# A Nanobody Against a DUF86 Domain-Containing Protein

The surface covered by this nanobody is a largely helical patch on a DUF86 domain-containing protein from Alphaproteobacteria. It mixes acidic side chains with aromatic and aliphatic ones, offering both hydrogen-bond partners and nonpolar surface. All structures and binding outcomes described here are computed, not measured.

Target sequence: MPPSMEDRPLDILRSTSRVLSLVERRSFDEFSQDEVRGMAAERYLERVCEAARKLPDELKQEATDIDWRKMTDFANRLRHAYHAIDVEIVWDIIHHHVPPLRSFAERRIGAANS

Starting nanobody: QVQLVESGGGLVQAGGSLRLSCAASGFTLSSGTMRWYRQAPGKEREWVAAIFLSLGSTYYADSVKGRFTISRDNAKNTVYLQMNSLKPEDTAVYYCNVTRYYGYGGKYEYWGQGTQVTVSA

Predicted starting complex, target first:
Amino acid sequence: MPPSMEDRPLDILRSTSRVLSLVERRSFDEFSQDEVRGMAAERYLERVCEAARKLPDELKQEATDIDWRKMTDFANRLRHAYHAIDVEIVWDIIHHHVPPLRSFAERRIGAANS
Amino acid sequence: QVQLVESGGGLVQAGGSLRLSCAASGFTLSSGTMRWYRQAPGKEREWVAAIFLSLGSTYYADSVKGRFTISRDNAKNTVYLQMNSLKPEDTAVYYCNVTRYYGYGGKYEYWGQGTQVTVSA
């Protein structure tokens, strides 16, 4: 499929929704002990990070509630130290940085469809 | 020689405040997750609050959000639980726990001996 301005926000929305579903109603301790679920969450987070990286800077500047530098730093951690990534970092990203990013994607898709 | 020692418990009237301390010896509180748990008579132990030591991020159980605050003092190798607006339902033995994680599935825990908090009506 050819890329469009809406492909990146849609990729973000899909992947953030999957990540949030994977941790829904689970404690951190439960998450930390579930390797299959944790690896799935990391895979979807990789997709989130890649889609966010490809967003135009103009769109990123509009989203002042998102810590884009934190997302870039996290993406670098995933690429460089897969075996060594702290489960606390993964959990922190999911709970503090993913929800604002999903809300951003929802707003962009809603605006395009108006 | 690794120890966690809780202190600061006591008797307080409803609406009052207490600050609990969890002091570590034999290791530095620089990484891992520090948690507060509590256990009321006849009930299962429940999680109260956590801090990710390397990140500083804090998390709270719904029952204590807005009333309890977890913090740390690295110079004293100590984590605190500030408990405000205390209710009789907060009566419990409070335990601190430090957990180190090894990716997914692996962990190593340290537990303190607990400190009693009693909130009178």
């Amino acid at each position: 499929m050819p890329p469009s301005m809406e492909d990146r926000p849609l990729d973000i929305l899909r992947s953030t929704s999957r990540v949030l579903s994977l941790v829904e109603r689970r404690s951190f301790d439960e998450f930390s002990q579930d390797e299959v679920r944790g690896m799935a969450a990391e895979r979807y987070l990789e997709r989130v990070c890649e889609a966010a990286r490809k967003l135009p800077d103009e769109l990123k500047q509009e989203a002042t509630d998102i810590d884009w530098r934190k997302m870039t730093d996290f993406a670098n951690r995933l690429r460089h130290a897969y075996h060594a990534i702290d489960v606390e970092i993964v959990w922190d990203i999911i709970h503090h940085h993913v929800p604002p990013l999903r809300s951003f994607a929802e707003r962009r898709i809603g605006a395009a469809n108006s | 020689q690794v120890q966690l020692v809780e202190s600061g418990g006591g008797l307080v009237q409803a609406g009052g405040s207490l600050r609990l301390s969890c002091a570590a010896s034999g290791f530095t509180l620089s990484s891992g997750t520090m948690r507060w748990y509590r256990q009321a008579p006849g009930k299962e132990r429940e999680w109260v609050a956590a801090i990710f030591l390397s990140l500083g991020s804090t998390y709270y159980a719904d029952s204590v959000k807005g009333r309890f605050t977890i913090s740390r003092d690295n110079a004293k190798n100590t984590v605190y639980l500030q408990m405000n607006s205390l209710k009789p339902e907060d009566t419990a033995v409070y335990y601190c726990n430090v957990t180190r994680y090894y990716g997914y599935g692996g962990k190593y825990e340290y537990w303190g001996q607990g400190t009693q908090v009693t909130v009178s009506a």

Residues are numbered sequentially along each chain, not by an antibody scheme. In the starting model, the binder's CDR1 loop reaches target Glu88, CDR2 lies against the target helix running from Glu88 to His96, and CDR3 covers target residues from Phe28 to Glu42, along with Val87. Each mutant is made from the baseline, the best nanobody so far, and compared with it.

## 1. L55Y

Leu55 in the binder's CDR2 rests against target Glu88, Ile89 and Asp92. With tyrosine in its place, the mutant ranks worse than the baseline. The model cannot place it reliably, so its contacts are unknown, but a long, rigid ring may fit this part of the helix less well than leucine.

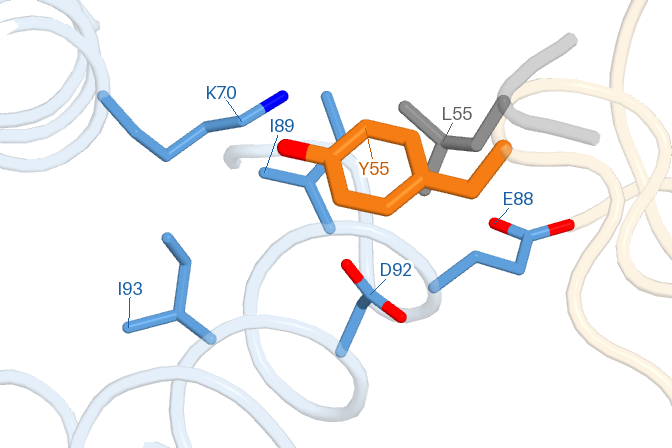
L55Y near target Glu88, Ile89 and Asp92, with the old side chain in gray, the new one in orange and target residues in blue. These views use one predicted model apiece and draw its polar contacts as dashes; a bond that most other predictions lack is treated as absent in the text.

## 2. Y104I

Tyr104 in CDR3 lies among target Phe31, Ser32, Glu35, Gly38, Met39, Glu42 and Val87, and hydrogen-bonds to Glu42. When it becomes isoleucine, predicted affinity falls sharply. No dependable pose emerges, but a shorter, branched side chain probably cannot span this site, and it has no hydroxyl to offer the glutamate.

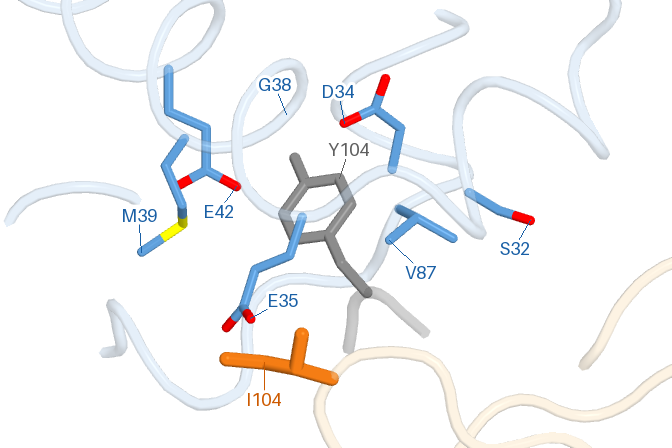
Y104I laid onto the baseline pose, among target Glu35, Gly38, Met39 and Glu42.

## 3. G103V

Valine replaces binder Gly103, which only grazes target Ser32 and Val87. The mutant scores far below the baseline, and its placement is uncertain. Glycine needs little room and allows backbone angles that valine resists, so its role may be to shape the loop that presents binder Tyr104.

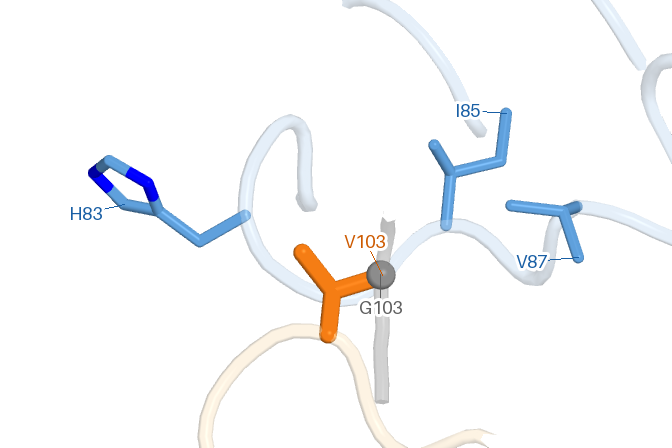
G103V superimposed on the baseline pose, with target His83, Ile85 and Val87.

## 4. T33S, G103S and K107Q

Binder Thr33 hydrogen-bonds to target Glu88, and binder Gly103 lightly touches target Ser32 and Val87. Lys107 in CDR3 forms a salt bridge with target Asp29 and leans on Gln33. The triple mutant comes out behind in the prediction, with no trustworthy structure. Losing the glycine may again disturb the loop, though the effects cannot be separated.

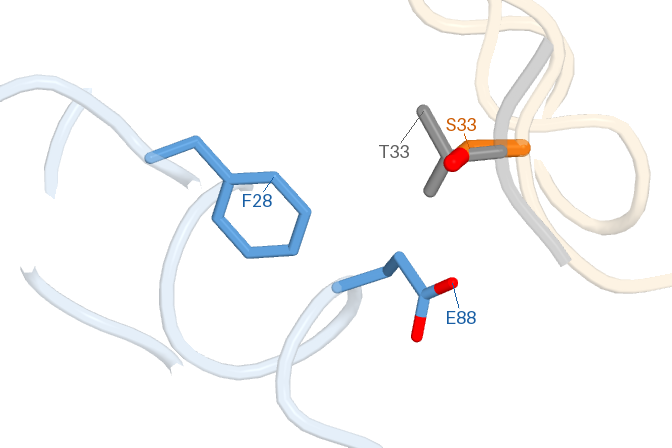
T33S laid onto the baseline pose, beside target Phe28 and Glu88.

## 5. K107G

This mutation removes the binder lysine side chain that meets target Asp29 and Gln33. Predicted affinity is about unchanged, and the baseline keeps its lysine.

The new glycine makes no lasting contact, but binder Arg35 now pairs with target Asp29, and binder Glu109 no longer holds its like charge near that aspartate. Binder Tyr59 loses its hydrogen bond to target His96. The gains plausibly offset the losses, making the Lys107 salt bridge replaceable.

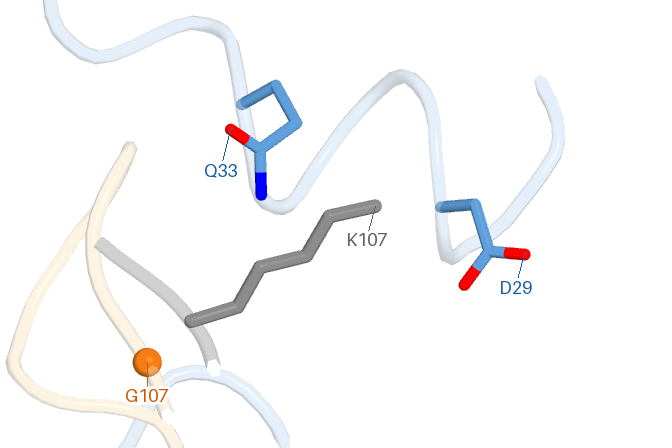
K107G with target Asp29 and Gln33.

## 6. L55H, Y59F and Y101F

Binder Leu55 contacts target Glu88, Ile89 and Asp92. Tyr59 in CDR2 lies against target Trp91 and His96 and hydrogen-bonds to Asp92 and His96, while Tyr101 in CDR3 covers target Phe28, Ser32 and Val87. Changing all three gives a poorer predicted binder. Its pose is unresolved, and the cost could lie in the more polar histidine, either missing hydroxyl, or the combination.

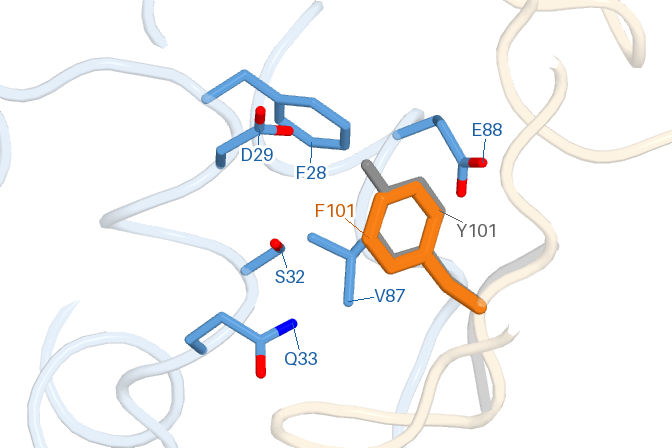
Y101F near target Phe28, Ser32, Val87 and Glu88.

## 7. F52N, Y59F and G106N

Phe52 in CDR2 sits against target Phe28, Glu88, Trp91 and Asp92. Binder Tyr59 bonds to target Asp92 and His96, and binder Gly106 skims target Gln33. This mutant ranks worse than the baseline and yields no reliable contacts. Asparagine would cover the target's aromatic rings less well than phenylalanine, a possible cause that is not isolated here.

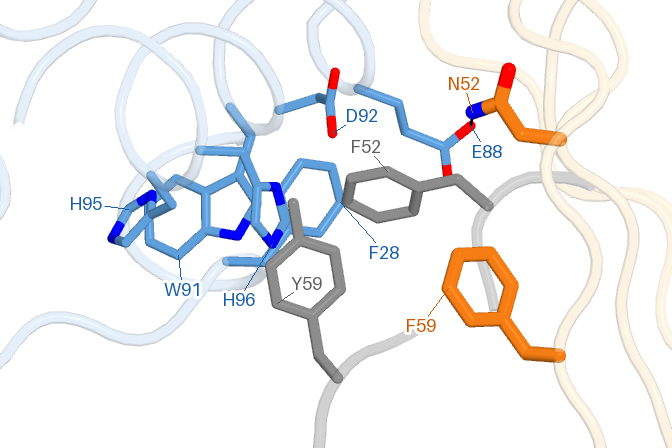
F52N and Y59F with target Phe28, Trp91, Asp92 and His96.

## 8. Y101Q

Glutamine replaces the binder tyrosine that lies over target Phe28, Ser32 and Val87. The mutant comes out far behind in the prediction. Its binding geometry is undetermined, but a long, flexible amide may give up the ring's packing without gaining a well-placed hydrogen bond in return.

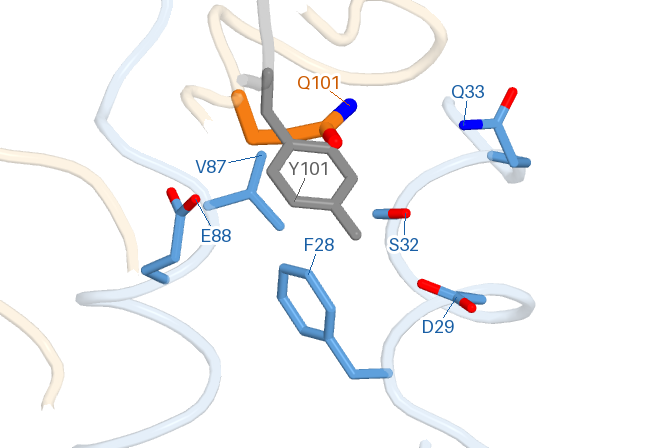
Y101Q beside target Phe28, Ser32, Val87 and Glu88.

## 9. R35A, F52W and Y59S

In the baseline, binder Arg35 only brushes target Phe28 and Asp29, while binder Phe52 and Tyr59 both meet target Trp91 and Asp92. With the three mutations together, predicted affinity falls. No clear pose is available to explain why. Tryptophan may be too bulky, or shortening the other two side chains may cost useful interactions.

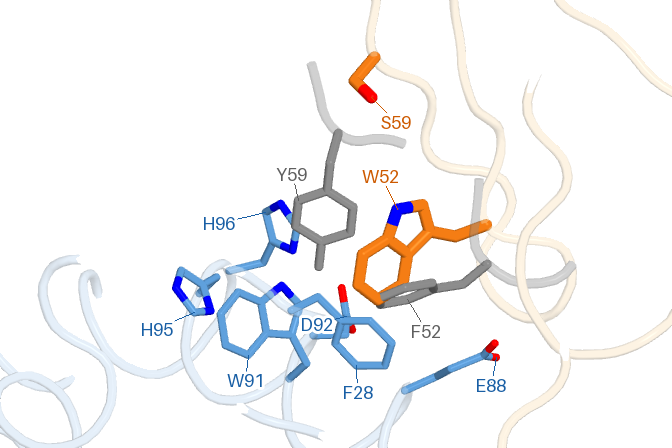
F52W and Y59S near target Phe28, Trp91, Asp92 and His96.

## 10. G32R, F52R and K107N

Gly32 in CDR1 makes glancing contact with target Glu88, binder Phe52 covers target Phe28 and Trp91, and binder Lys107 pairs with target Asp29. The mutant is a much poorer predicted binder and cannot be positioned with confidence. Although the surface is acidic, arginine may crowd the space beside a former glycine or substitute badly for a ring among aromatic neighbors.

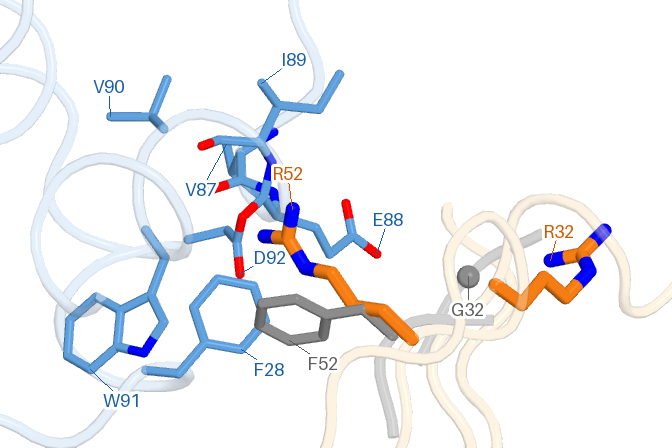
F52R and G32R overlaid on the baseline pose, with target Phe28, Glu88, Trp91 and Asp92.

## 11. F52W, L55E and G106K

Binder Phe52 and Leu55 both contact target Glu88 and Asp92, and binder Gly106 just reaches target Gln33. This combination scores below the baseline. The model settles on no firm arrangement. A glutamate beside two target carboxylates could be repelled, though either of the other mutations may contribute.

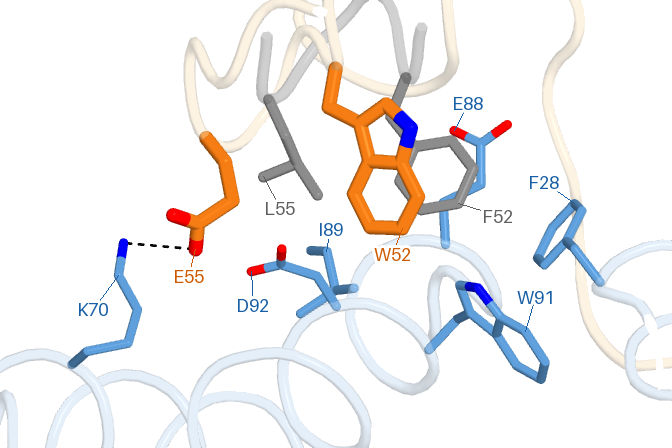
F52W and L55E with target Phe28, Glu88, Trp91 and Asp92.

## 12. Y59E

Glutamate replaces binder Tyr59, which lies against target Trp91 and bonds to Asp92 and His96. The mutant ranks about level with the baseline and is not carried forward.

Binder Glu59 scarcely contacts target Trp91. Elsewhere, the backbone of binder Gly32 gains a hydrogen bond to target Glu88, and binder Arg35 takes over from Lys107 in pairing with target Asp29. Binder Ser57 loses its bond to target Asp92, and binder Tyr101 its packing against target Val87. The interface seems able to compensate for the missing tyrosine by rearranging.

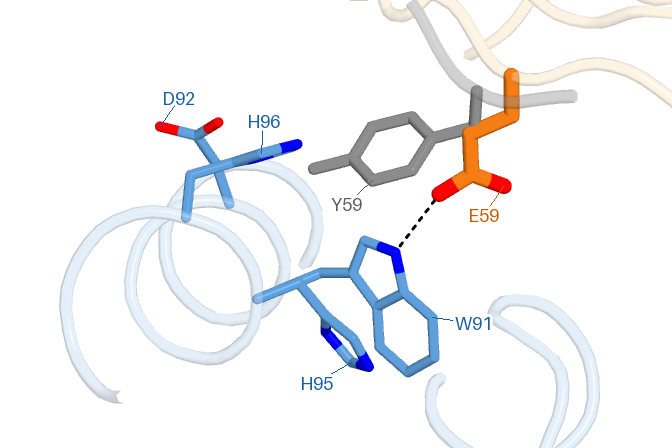
Y59E beside target Trp91, Asp92, His95 and His96.

## 13. L55H, Y59S and G105L

Binder Leu55 and Tyr59 lie along the target helix bearing Asp92, and Gly105 in CDR3 shares a backbone-to-backbone hydrogen bond with target Ser32. Predicted affinity falls steeply for this mutant, whose contacts remain uncertain. Leucine might obstruct the close approach of the two backbones, but the CDR2 mutations could also be responsible.

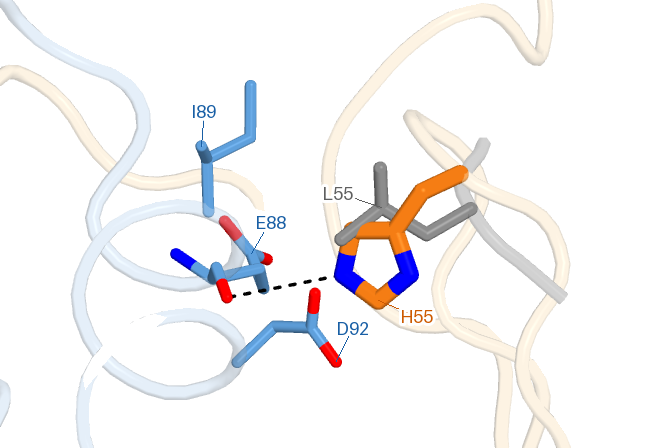
L55H near target Glu88, Ile89 and Asp92.

## 14. T33S, S57G and Y101T

Binder Thr33 and Ser57 hydrogen-bond to target Glu88 and Asp92, respectively, and binder Tyr101 covers target Phe28, Ser32 and Val87. The mutant comes out far ahead in the prediction, and all three mutations enter the baseline.

Binder Thr101 keeps contact with target Phe28 and now lies against Glu88, bonding to it through both side chain and backbone. Binder Ser33 only grazes that glutamate, and binder Gly57 bonds to target Asp92 through its backbone. Nearby, binder Ser54 gains contact with target Ile89, and binder Leu55 trades target Glu88 for Ile93. Binder Arg35 pairs with target Asp29, while binder Lys107 releases target Asp29 and Gln33.

Smaller side chains may let the loops settle where their backbone amides can reach the carboxylates. Threonine also holds its polar group close to the backbone, which could explain the contrast with Y101Q. None of the three mutations is tested alone, so the gain belongs to the set.

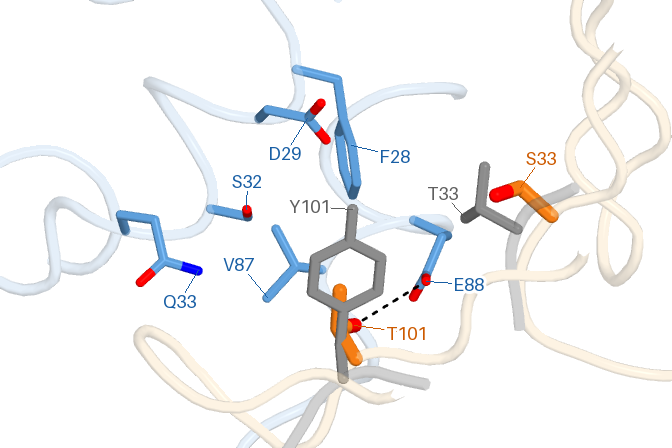
Y101T and T33S with target Phe28, Ser32, Val87 and Glu88.

## 15. Y59F

In the new baseline, binder Tyr59 rests against target Trp91, His95 and His96 and hydrogen-bonds to Asp92. Without the hydroxyl, the mutant scores above the baseline and replaces it.

Binder Phe59 keeps the ring contacts but loses the hydrogen bond, and binder Phe52 no longer lies against target Asp92. The bond may not have repaid the cost of stripping water from the hydroxyl and carboxylate, consistent with the earlier tolerance of Y59E. Y59F also appears in mutants 6 and 7, a reminder that a losing combination can contain a mutation that helps in another setting.

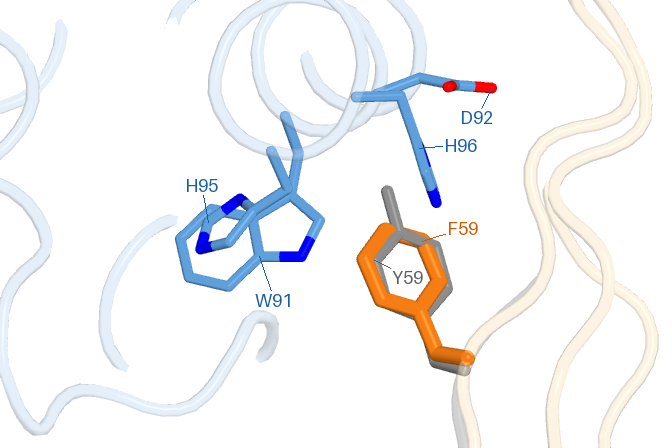
Y59F among target Trp91, Asp92, His95 and His96.

## 16. F52V, G57V and G105D

Binder Phe52 contacts target Phe28, Glu88 and Trp91, while binder Gly57 and Gly105 bond through their backbones to target Asp92 and Ser32, respectively. The mutant ranks far worse than the baseline and has no well-defined pose. Lost aromatic packing, crowding at the former glycines and added negative charge near an acidic surface are all plausible causes.

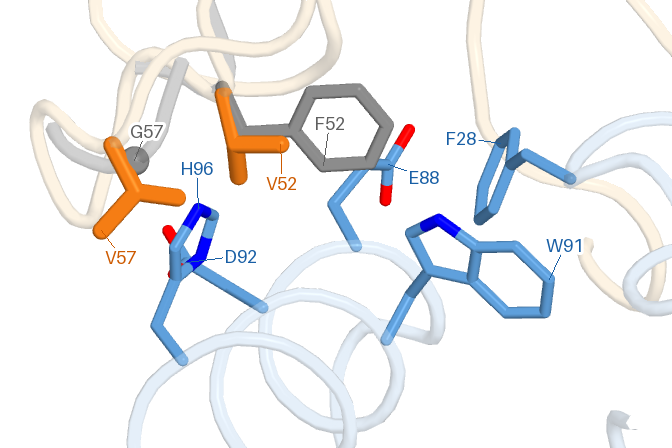
F52V and G57V laid onto the baseline pose, with target Phe28, Glu88, Trp91 and Asp92.

## The final design and what the target favors

The best design is mutant 15, which carries T33S, S57G, Y59F and Y101T. It is a far better predicted binder than the starting nanobody, and its interface is modelled with confidence.

Final nanobody: QVQLVESGGGLVQAGGSLRLSCAASGFTLSSGSMRWYRQAPGKEREWVAAIFLSLGGTFYADSVKGRFTISRDNAKNTVYLQMNSLKPEDTAVYYCNVTRTYGYGGKYEYWGQGTQVTVSA

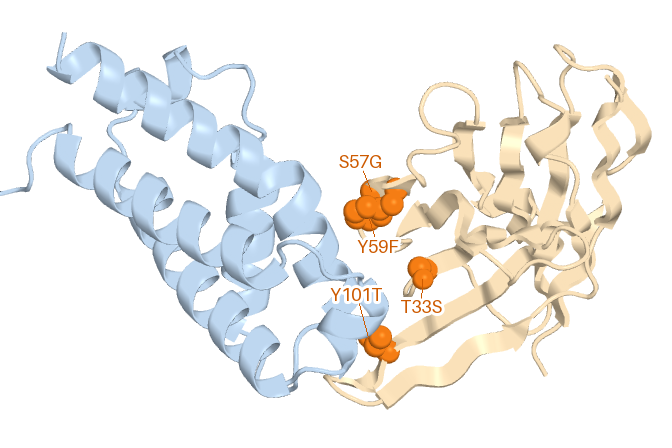
The whole final complex, with the target in pale blue, the binder in pale orange and the side chains that differ from the start as orange spheres.

The predictions favor aromatic side chains at binder positions 104, 52 and 59. Tyrosine at 104 spreads across the target site around Met39 and hydrogen-bonds to Glu42 and the backbone of Gly38. Phenylalanine at 52 covers target Phe28 and Trp91, although its replacements are tested only in combination. Position 59 is more tolerant, with phenylalanine preferred over tyrosine against target Trp91, His95 and His96. Alongside these rings, binder Leu55 supplies aliphatic contact with target Ile93.

For the target's polar groups, the predictions favor small residues and accessible backbone. Binder Ser33, Gly57 and Thr101 are favored as a set, with the threonine engaging target Glu88 and the glycine target Asp92. The backbones of binder Thr58 and Gly105 bond to target His96 and Ser32, respectively. Either Arg35 or Lys107 of the binder can supply a positive partner for target Asp29.

The mutations to avoid, on these predictions, are Y104I, G103V, Y101Q and L55Y. Combinations that replace binder Phe52, Leu55 or Gly105 are also disfavored, including one that adds arginines, so matching the surface's overall charge appears to be no substitute for fitting its shape.